# Minibinder mutations against a Pseudonocardia oroxyli dioxygenase superfamily protein

The target was the Glyoxalase/Bleomycin resistance protein/Dioxygenase superfamily protein from Pseudonocardia oroxyli.

Target sequence: MFREIRQMAYMCTSETFDATLRYWQEAAGAGPFWTIEARPENQIYRGKPTAGAIEAAIGYVGNQQVEIIRPLNDAPSPWTDALQSASDVPPAGLFHHFLLETDDFDRAVADLLAAGARDGLTAEVVGGRRVAYVDAQATFGCWVEVMQWQPFSPVVASLMRDRSRDWDGTNPRRSYLEVIEEAQARTS

Starting binder sequence: MLNKKIKKVLDESVKKGSTPEEVKEKLIELIEELSDYEKENFSDEELKYNILMTIAMFKEAKKKQ

Co-folded model of the target and the binder:
């Protein structure tokens, strides 16, 4: 069983989203950012159904993927609860989670819980693929997002990283669909 | 609800040996047939994302055969 940390993710508000992306671009050289809205199905948050919605902006600093997230609604979720609990949101956003990709989803979640993390959010993404946000604030100091690794994952990630490396500073915000379309064309 | 329908298309297409183009056509039909309630839960961008990601998963599933 393997595990890989794919991304570091930060929360901001809808009001600060543009400024947060600019801060990452100017202070850390991140960019461009690819954006997408997400509304995972069948969300269960601490035993209760919910319907959280987010917009994510994904970019790279060198080899490290960074995700900036704003909530699109006020449904209970790890995303909205983090913002409500914060006394202040830094210019780079409030660090929220890292994404742990694994070839054994159930084992990775079970290991986190056995090590002292708490249940959080479970949901389904495209095709019924499971995602979990495990509350590891008392152990890792943040949430941990767990997803089953897919062979397409590194193709998309490498393309964004390479485009970030070659980026000329123009069109700093792009649709995530563009990179998915390009990655898909490469995997015939 | 959408994910269950998508998984059915994916599984059937792998069994039939469909082409990626055939999978895309079936997914477009699926989305056109969604109820008004189901469509309210997704933006157009999210629906396009679902199509593209399903095709990617299909291609990967075919390579394993």
């Amino acid at each position: 069983m393997f595990r890989e940390i794919r991304q570091m993710a930060y929360m901001c508000t809808s009001e600060t989203f543009d400024a947060t992306l600019r801060y990452w671009q100017e202070a850390a050289g991140a960019g461009p950012f690819w954006t997408i809205e997400a509304r995972p199905e069948n969300q269960i948050y601490r035993g209760k159904p919910t319907a959280g919605a987010i917009e994510a902006a994904i970019g790279y600093v060198g080899n490290q993927q960074v995700e900036i997230i704003r909530p699109l609604n006020d449904a209970p979720s790890p995303w909205t609860d983090a913002l409500q609990s914060a006394s202040d949101v830094p210019p780079a956003g409030l660090f929220h989670h890292f994404l742990l990709e694994t070839d054994d989803f159930d084992r990775a979640v079970a290991d986190l819980l056995a090590a002292g993390a708490r249940d959080g959010l479970t949901a389904e993404v495209v095709g019924g693929r499971r995602v979990a946000y495990v509350d590891a604030q008392a152990t890792f100091g943040c949430w941990v997002e767990v997803m089953q690794w897919q062979p397409f994952s590194p193709v998309v990630a490498s393309l964004m990283r390479d485009r970030s490396r070659d980026w000329d500073g123009t069109n700093p915000r792009r649709s995530y669909l563009e990179v998915i379309e390009e990655a898909q064309a490469r995997t015939s | 609800m959408l994910n269950k329908k998508i998984k059915k298309v994916l599984d059937e297409s792998v069994k039939k040996g469909s082409t990626p183009e055939e999978v895309k056509e079936k997914l477009i039909e699926l989305i056109e047939e969604l109820s008004d309630y189901e469509k309210e839960n997704f933006s157009d961008e999210e629906l396009k994302y679902n199509i593209l990601m399903t095709i990617a998963m299909f291609k990967e599933a075919k390579k394993k055969q």

All structures and outcomes were computed rather than measured, with each effect inferred by comparing predicted interfaces.

## 1. Binder positions 42, 45 and 52

The first candidate combined Phe42→Gln, Glu45→Lys and Leu52→Val, and its modelled interaction was much weaker than the starting design's. Originally, Phe42 rested against target Glu41, Glu45 hydrogen-bonded to target Ser175, and Leu52 lay along the target helix bearing Leu177, Ile180 and Glu181. The candidate could not be placed reliably, leaving the cause unresolved. The starting design remained the incumbent.

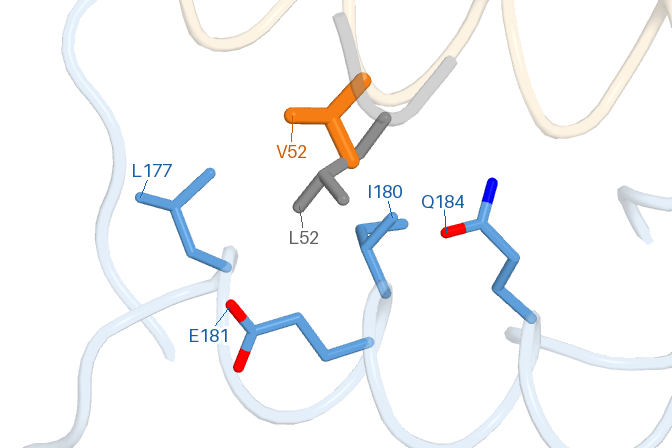
Leu52→Val, overlaid on the earlier pose near target Leu177, Ile180, Glu181 and Gln184, with the old side chain gray, the new one orange and target residues blue. Throughout, dashed lines are the polar contacts of just the one model drawn; a bond that most other predictions lack is treated as absent in the text.

## 2. Binder positions 52 and 59

Leu52→Ile with Lys59→Gln weakened the modelled interaction. Ile52 kept leucine's contacts and added packing against target Gln184. Gln59, however, lost lysine's hydrogen bond to the Gln184 backbone, and binder Tyr49 lost contact with target Val126 and Leu177. The pair was discarded.

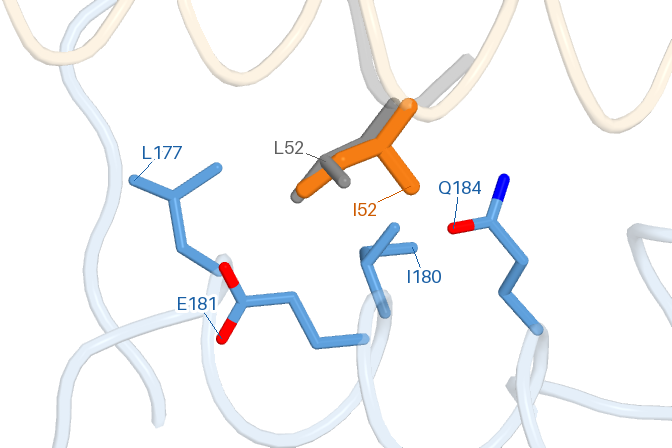
Leu52→Ile beside target Leu177, Ile180, Glu181 and Gln184.

## 3. Binder position 52

With Leu52→Ile alone, the modelled interaction grew stronger, and this candidate became the incumbent. Ile52 packed against target Leu177, Ile180, Glu181 and now Gln184, although its backbone no longer hydrogen-bonded to Gln184. Isoleucine's branching close to the backbone may fit this helical surface better. The result also implicated Lys59→Gln in the previous decline.

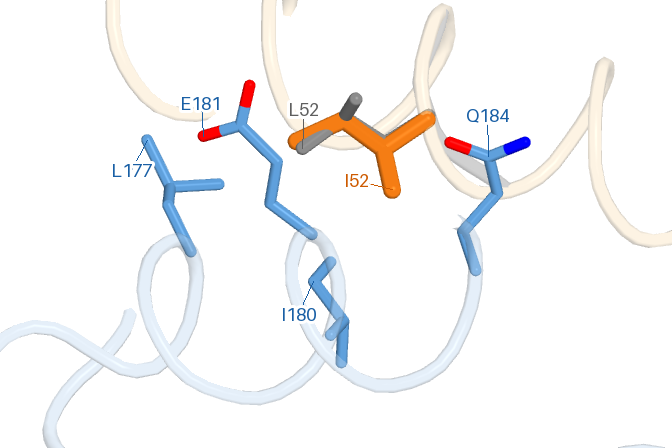
Leu52→Ile with target Leu177, Ile180, Glu181 and Gln184.

## 4. Binder positions 42, 59 and 63

Phe42→Lys, Lys59→His and Lys63→Thr together made the modelled interaction much weaker. In the incumbent, Lys59 hydrogen-bonded to the backbone of target Gln184 and Thr187, Phe42 lay against target Glu41, and Lys63 only grazed target Ser188. No dependable binding arrangement emerged to separate the three effects, and none of the mutations was kept.

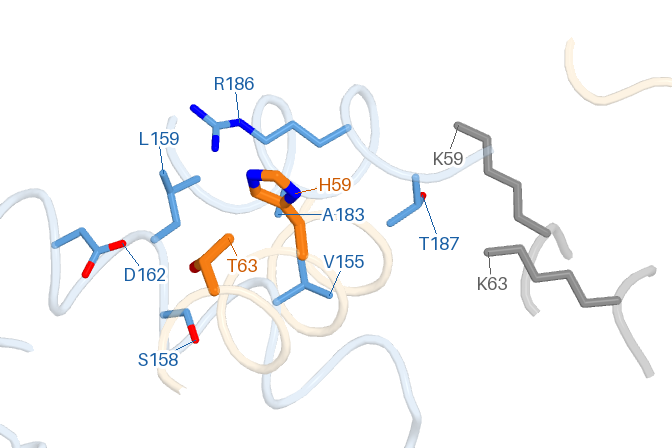
Lys59→His and Lys63→Thr, overlaid on the earlier pose, with target residues including Val155, Leu159, Ala183 and Thr187.

## 5. Binder position 53

Met53→Leu sharply weakened the modelled interaction and was dropped. Methionine had spanned target Val126, Phe152 and Ile180, whereas leucine reached only the first two. Binder Glu45 and Glu46 also lost contacts with target Ile36, Glu37 and Arg39. This hydrophobic site probably needed methionine's longer, flexible chain.

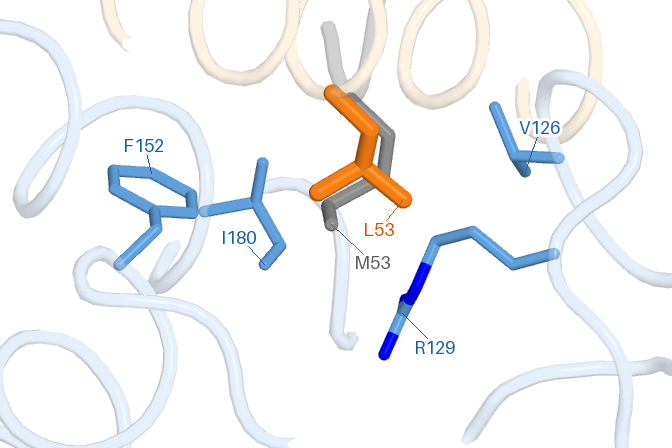
Met53→Leu among target Val126, Arg129, Phe152 and Ile180.

## 6. Binder position 59

The modelled interaction became weaker with Lys59→Asn, so the incumbent stood. Lysine had hydrogen-bonded to the target backbone and packed against Thr187 and Ser188 there, while asparagine held no consistent contact. Binder Ile52 regained its bond to target Gln184, but binder Glu45 and Tyr49 lost contacts. Asparagine was probably too short to replace lysine.

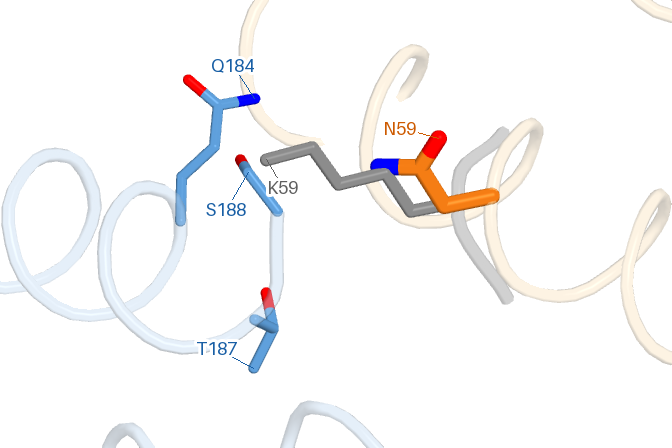
Lys59→Asn near target Gln184, Thr187 and Ser188.

## 7. Binder positions 45 and 56

Glu45→Tyr and Ala56→Val gave a stronger modelled interaction, and both entered the incumbent. Tyr45 gave up a hydrogen bond to the backbone of target Glu37 but packed against that residue, as well as target Ile36 and Leu177. Val56 retained alanine's contact with target Phe152 and also reached Gln184.

Nearby, binder Ser43 and the Asn41 backbone gained hydrogen bonds to target Glu37 and Arg39, respectively, and binder Glu46 no longer sat close to the like-charged Glu37. Fuller packing and less repulsion may both have helped, but neither mutation was tested alone.

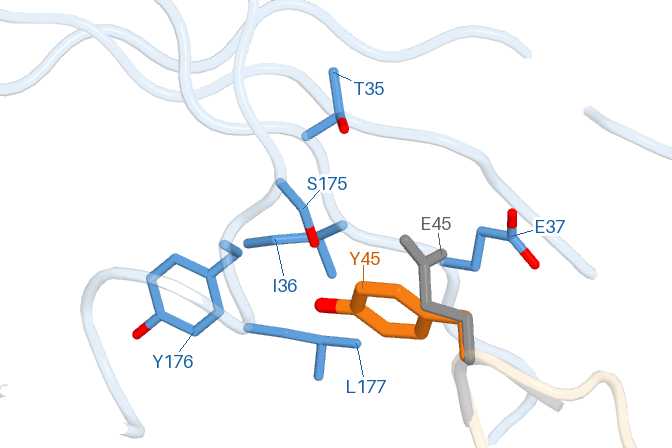
Glu45→Tyr with target residues including Ile36, Glu37 and Leu177.

## 8. Binder positions 41, 52 and 56

Combining Asn41→Asp, Ile52→Phe and Val56→Ser left the modelled interaction far weaker, and the incumbent was retained. The mutations added negative charge where the binder backbone met target Arg39, bulk against the target's Ile180 helix, and polarity beside target Phe152. Any of these could have interfered, since the candidate's position on the target was uncertain.

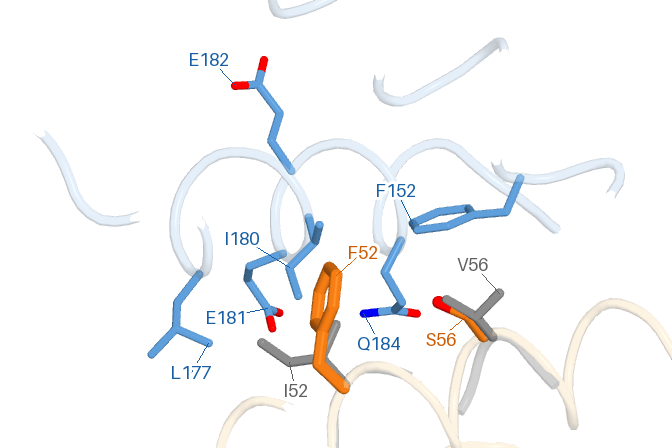
Ile52→Phe and Val56→Ser, overlaid on the earlier pose, with target residues including Phe152, Leu177, Ile180 and Gln184.

## 9. Binder positions 42 and 60

A large drop in modelled interaction strength followed Phe42→Asn and Glu60→Asp, and neither was adopted. Phe42 had made only marginal contact, but Glu60 had formed a salt bridge with target Arg129, packed against Pro151 and hydrogen-bonded to the Phe152 backbone. The shorter aspartate may have fallen out of reach, although no reliable complex or single mutation established this.

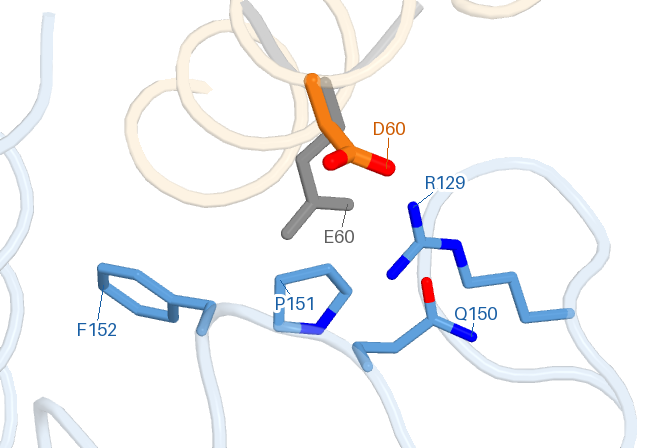
Glu60→Asp, overlaid on the earlier pose near target Arg129, Gln150, Pro151 and Phe152.

## 10. Binder positions 42, 46 and 50

Phe42→Tyr, Glu46→Gln and Asn50→Asp strengthened the modelled interaction, producing a new incumbent. Tyr42, with its added hydroxyl, hydrogen-bonded to target Glu41. Gln46 lost the salt bridge to target Arg39, while Asp50 packed against target Val126 as asparagine had. Binder Ile6 gained contact with Val126, and binder Met57 lost contact with target Gly127. The new hydrogen bond was a plausible contributor, but the gain belonged to the set as a whole.

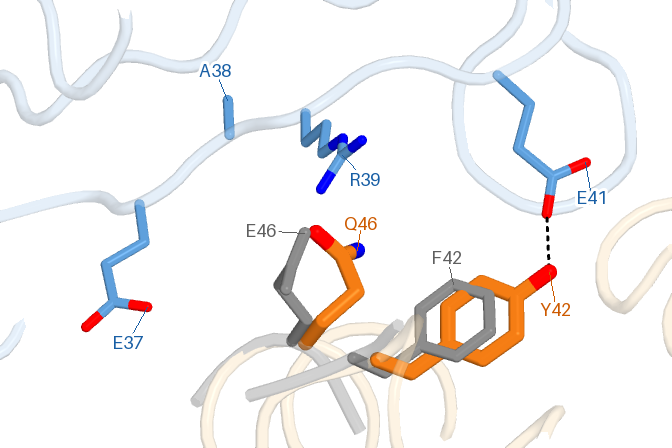
Glu46→Gln and Phe42→Tyr beside target Glu37, Ala38, Arg39 and Glu41.

## 11. Binder position 59

Lys59→Ser made the modelled interaction much weaker and was rejected. Lys59 had hydrogen-bonded to both the side chain and backbone of target Gln184 and to the Thr187 backbone; with serine, the binder had no well-defined placement. Like the asparagine result, this suggested that a long side chain with a positive tip suited the oxygen atoms at the end of the target helix.

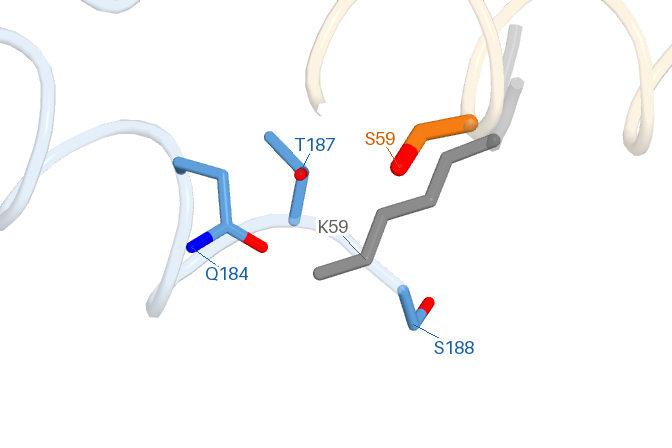
Lys59→Ser, overlaid on the earlier pose near target Gln184, Thr187 and Ser188.

## 12. Binder positions 49, 56 and 60

The modelled interaction weakened greatly with Tyr49→Ala, Val56→Ser and Glu60→Ala, leaving the incumbent in place. Tyr49 had packed against target Val126, Tyr176, Leu177 and Ile180, a patch that alanine scarcely reached. Ser56 lost contact with target Gln184, and Ala60 lost both the salt bridge to target Arg129 and the bond to the Phe152 backbone. Binder Lys59 also lost contacts. The smaller side chains probably stripped away too much of the interface, in unknown shares.

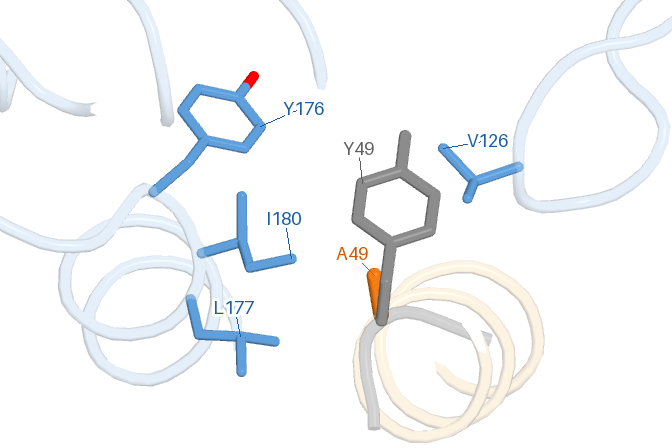
Tyr49→Ala facing target Val126, Tyr176, Leu177 and Ile180.

## 13. Binder positions 6, 45 and 54

Ile6→Leu, Tyr45→Trp and Thr54→Met yielded a much weaker modelled interaction and were not carried forward. Trp45 kept contact with target Ile36 and Glu37 but lost Leu177. Leu6 and binder Met57 both lost packing against target Val126, which Met54, like threonine, merely brushed. Binder Lys59 also lost a bond to target Gln184. Added bulk thus did not bring more contact, though no single cause was isolated.

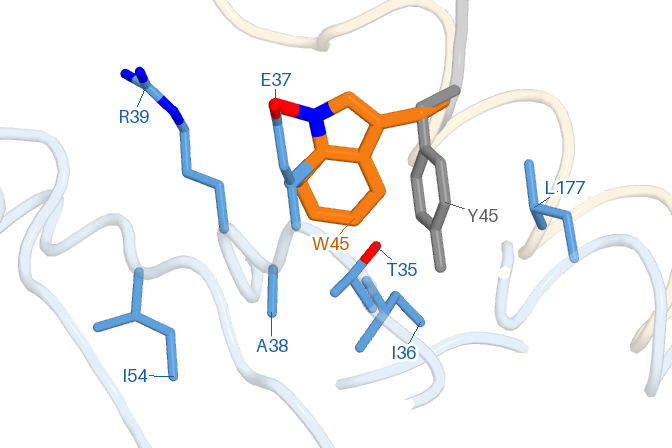
Tyr45→Trp with target residues including Ile36, Glu37, Arg39 and Leu177.

## 14. Binder positions 49, 59 and 63

With Tyr49→Leu, Lys59→Asp and Lys63→Phe, the modelled interaction was far weaker, and the incumbent held. The candidate removed the aromatic ring beside target Tyr176, reversed the charge facing target Gln184 and Thr187, and altered a peripheral position near Ser188. Its placement was unreliable. Losing Lys59 matched earlier declines, so the result said little about the other two mutations.

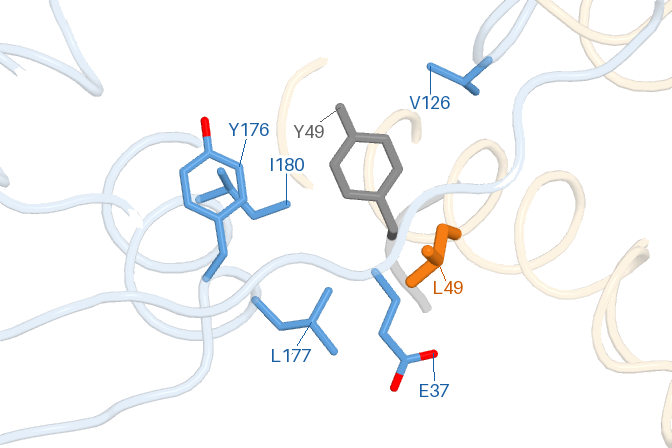
Tyr49→Leu, overlaid on the earlier pose near target Glu37, Val126, Tyr176, Leu177 and Ile180.

## 15. Binder positions 3 and 43

Asn3→Pro and Ser43→Asp weakened the modelled interaction substantially, and both were discarded. Asn3 had hydrogen-bonded to target Glu41 and the Val125 backbone, which proline, lacking a donor, could not do. Asp43 replaced a hydrogen bond to target Glu37 with a close pairing of negative charges. Binder Leu2, Ile6 and Met53 also lost contacts. Either mutation could have contributed.

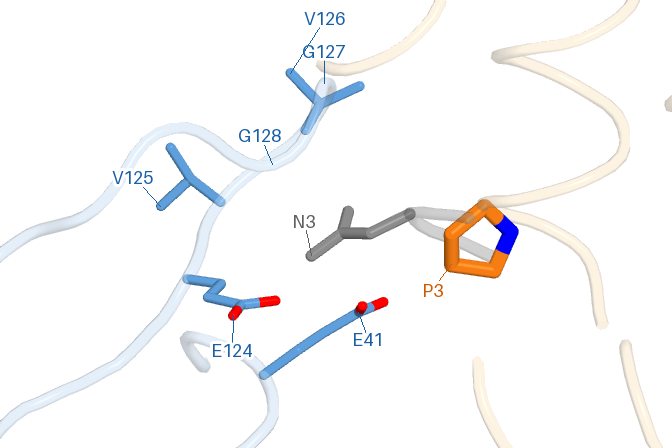
Asn3→Pro near target Glu41 and the segment from Glu124 to Gly128.

## Final design and target preferences

Candidate 10 was the best overall, with a confidently predicted interface and a much stronger modelled interaction than the starting design. It carried Phe42→Tyr, Glu45→Tyr, Glu46→Gln, Asn50→Asp, Leu52→Ile and Ala56→Val.

Final binder sequence: MLNKKIKKVLDESVKKGSTPEEVKEKLIELIEELSDYEKENYSDYQLKYDIIMTIVMFKEAKKKQ

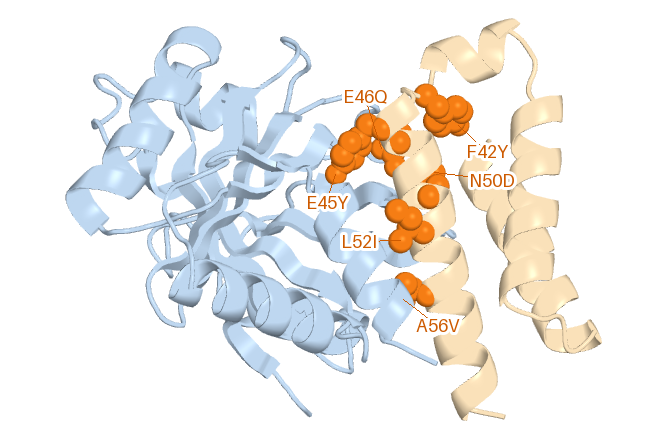
The final complex, with the target pale blue, the binder pale orange and side chains that differ from the start as orange spheres.

The predictions favored a binder helix covering target Ile36, Val126, Phe152, Tyr176, Leu177 and Ile180. On the binder, this meant tyrosines at 45 and 49, isoleucine at 52, a long, flexible methionine at 53 and a compact valine at 56. Around that core, they favored binder Lys59 reaching target Gln184 and Thr187, binder Glu60 pairing with target Arg129, and neutral hydrogen-bond donors at binder positions 3, 42 and 43 facing target Glu41 and Glu37.

Single mutations gave the firmest support to Ile52, Met53 and Lys59, and argued against leucine at 53 or short side chains at 59. Combined mutations suggested, less certainly, avoiding smaller residues at binder positions 49, 56 and 60, bulkier ones at 45 and 52, proline at 3, and negative charge beside target Glu37.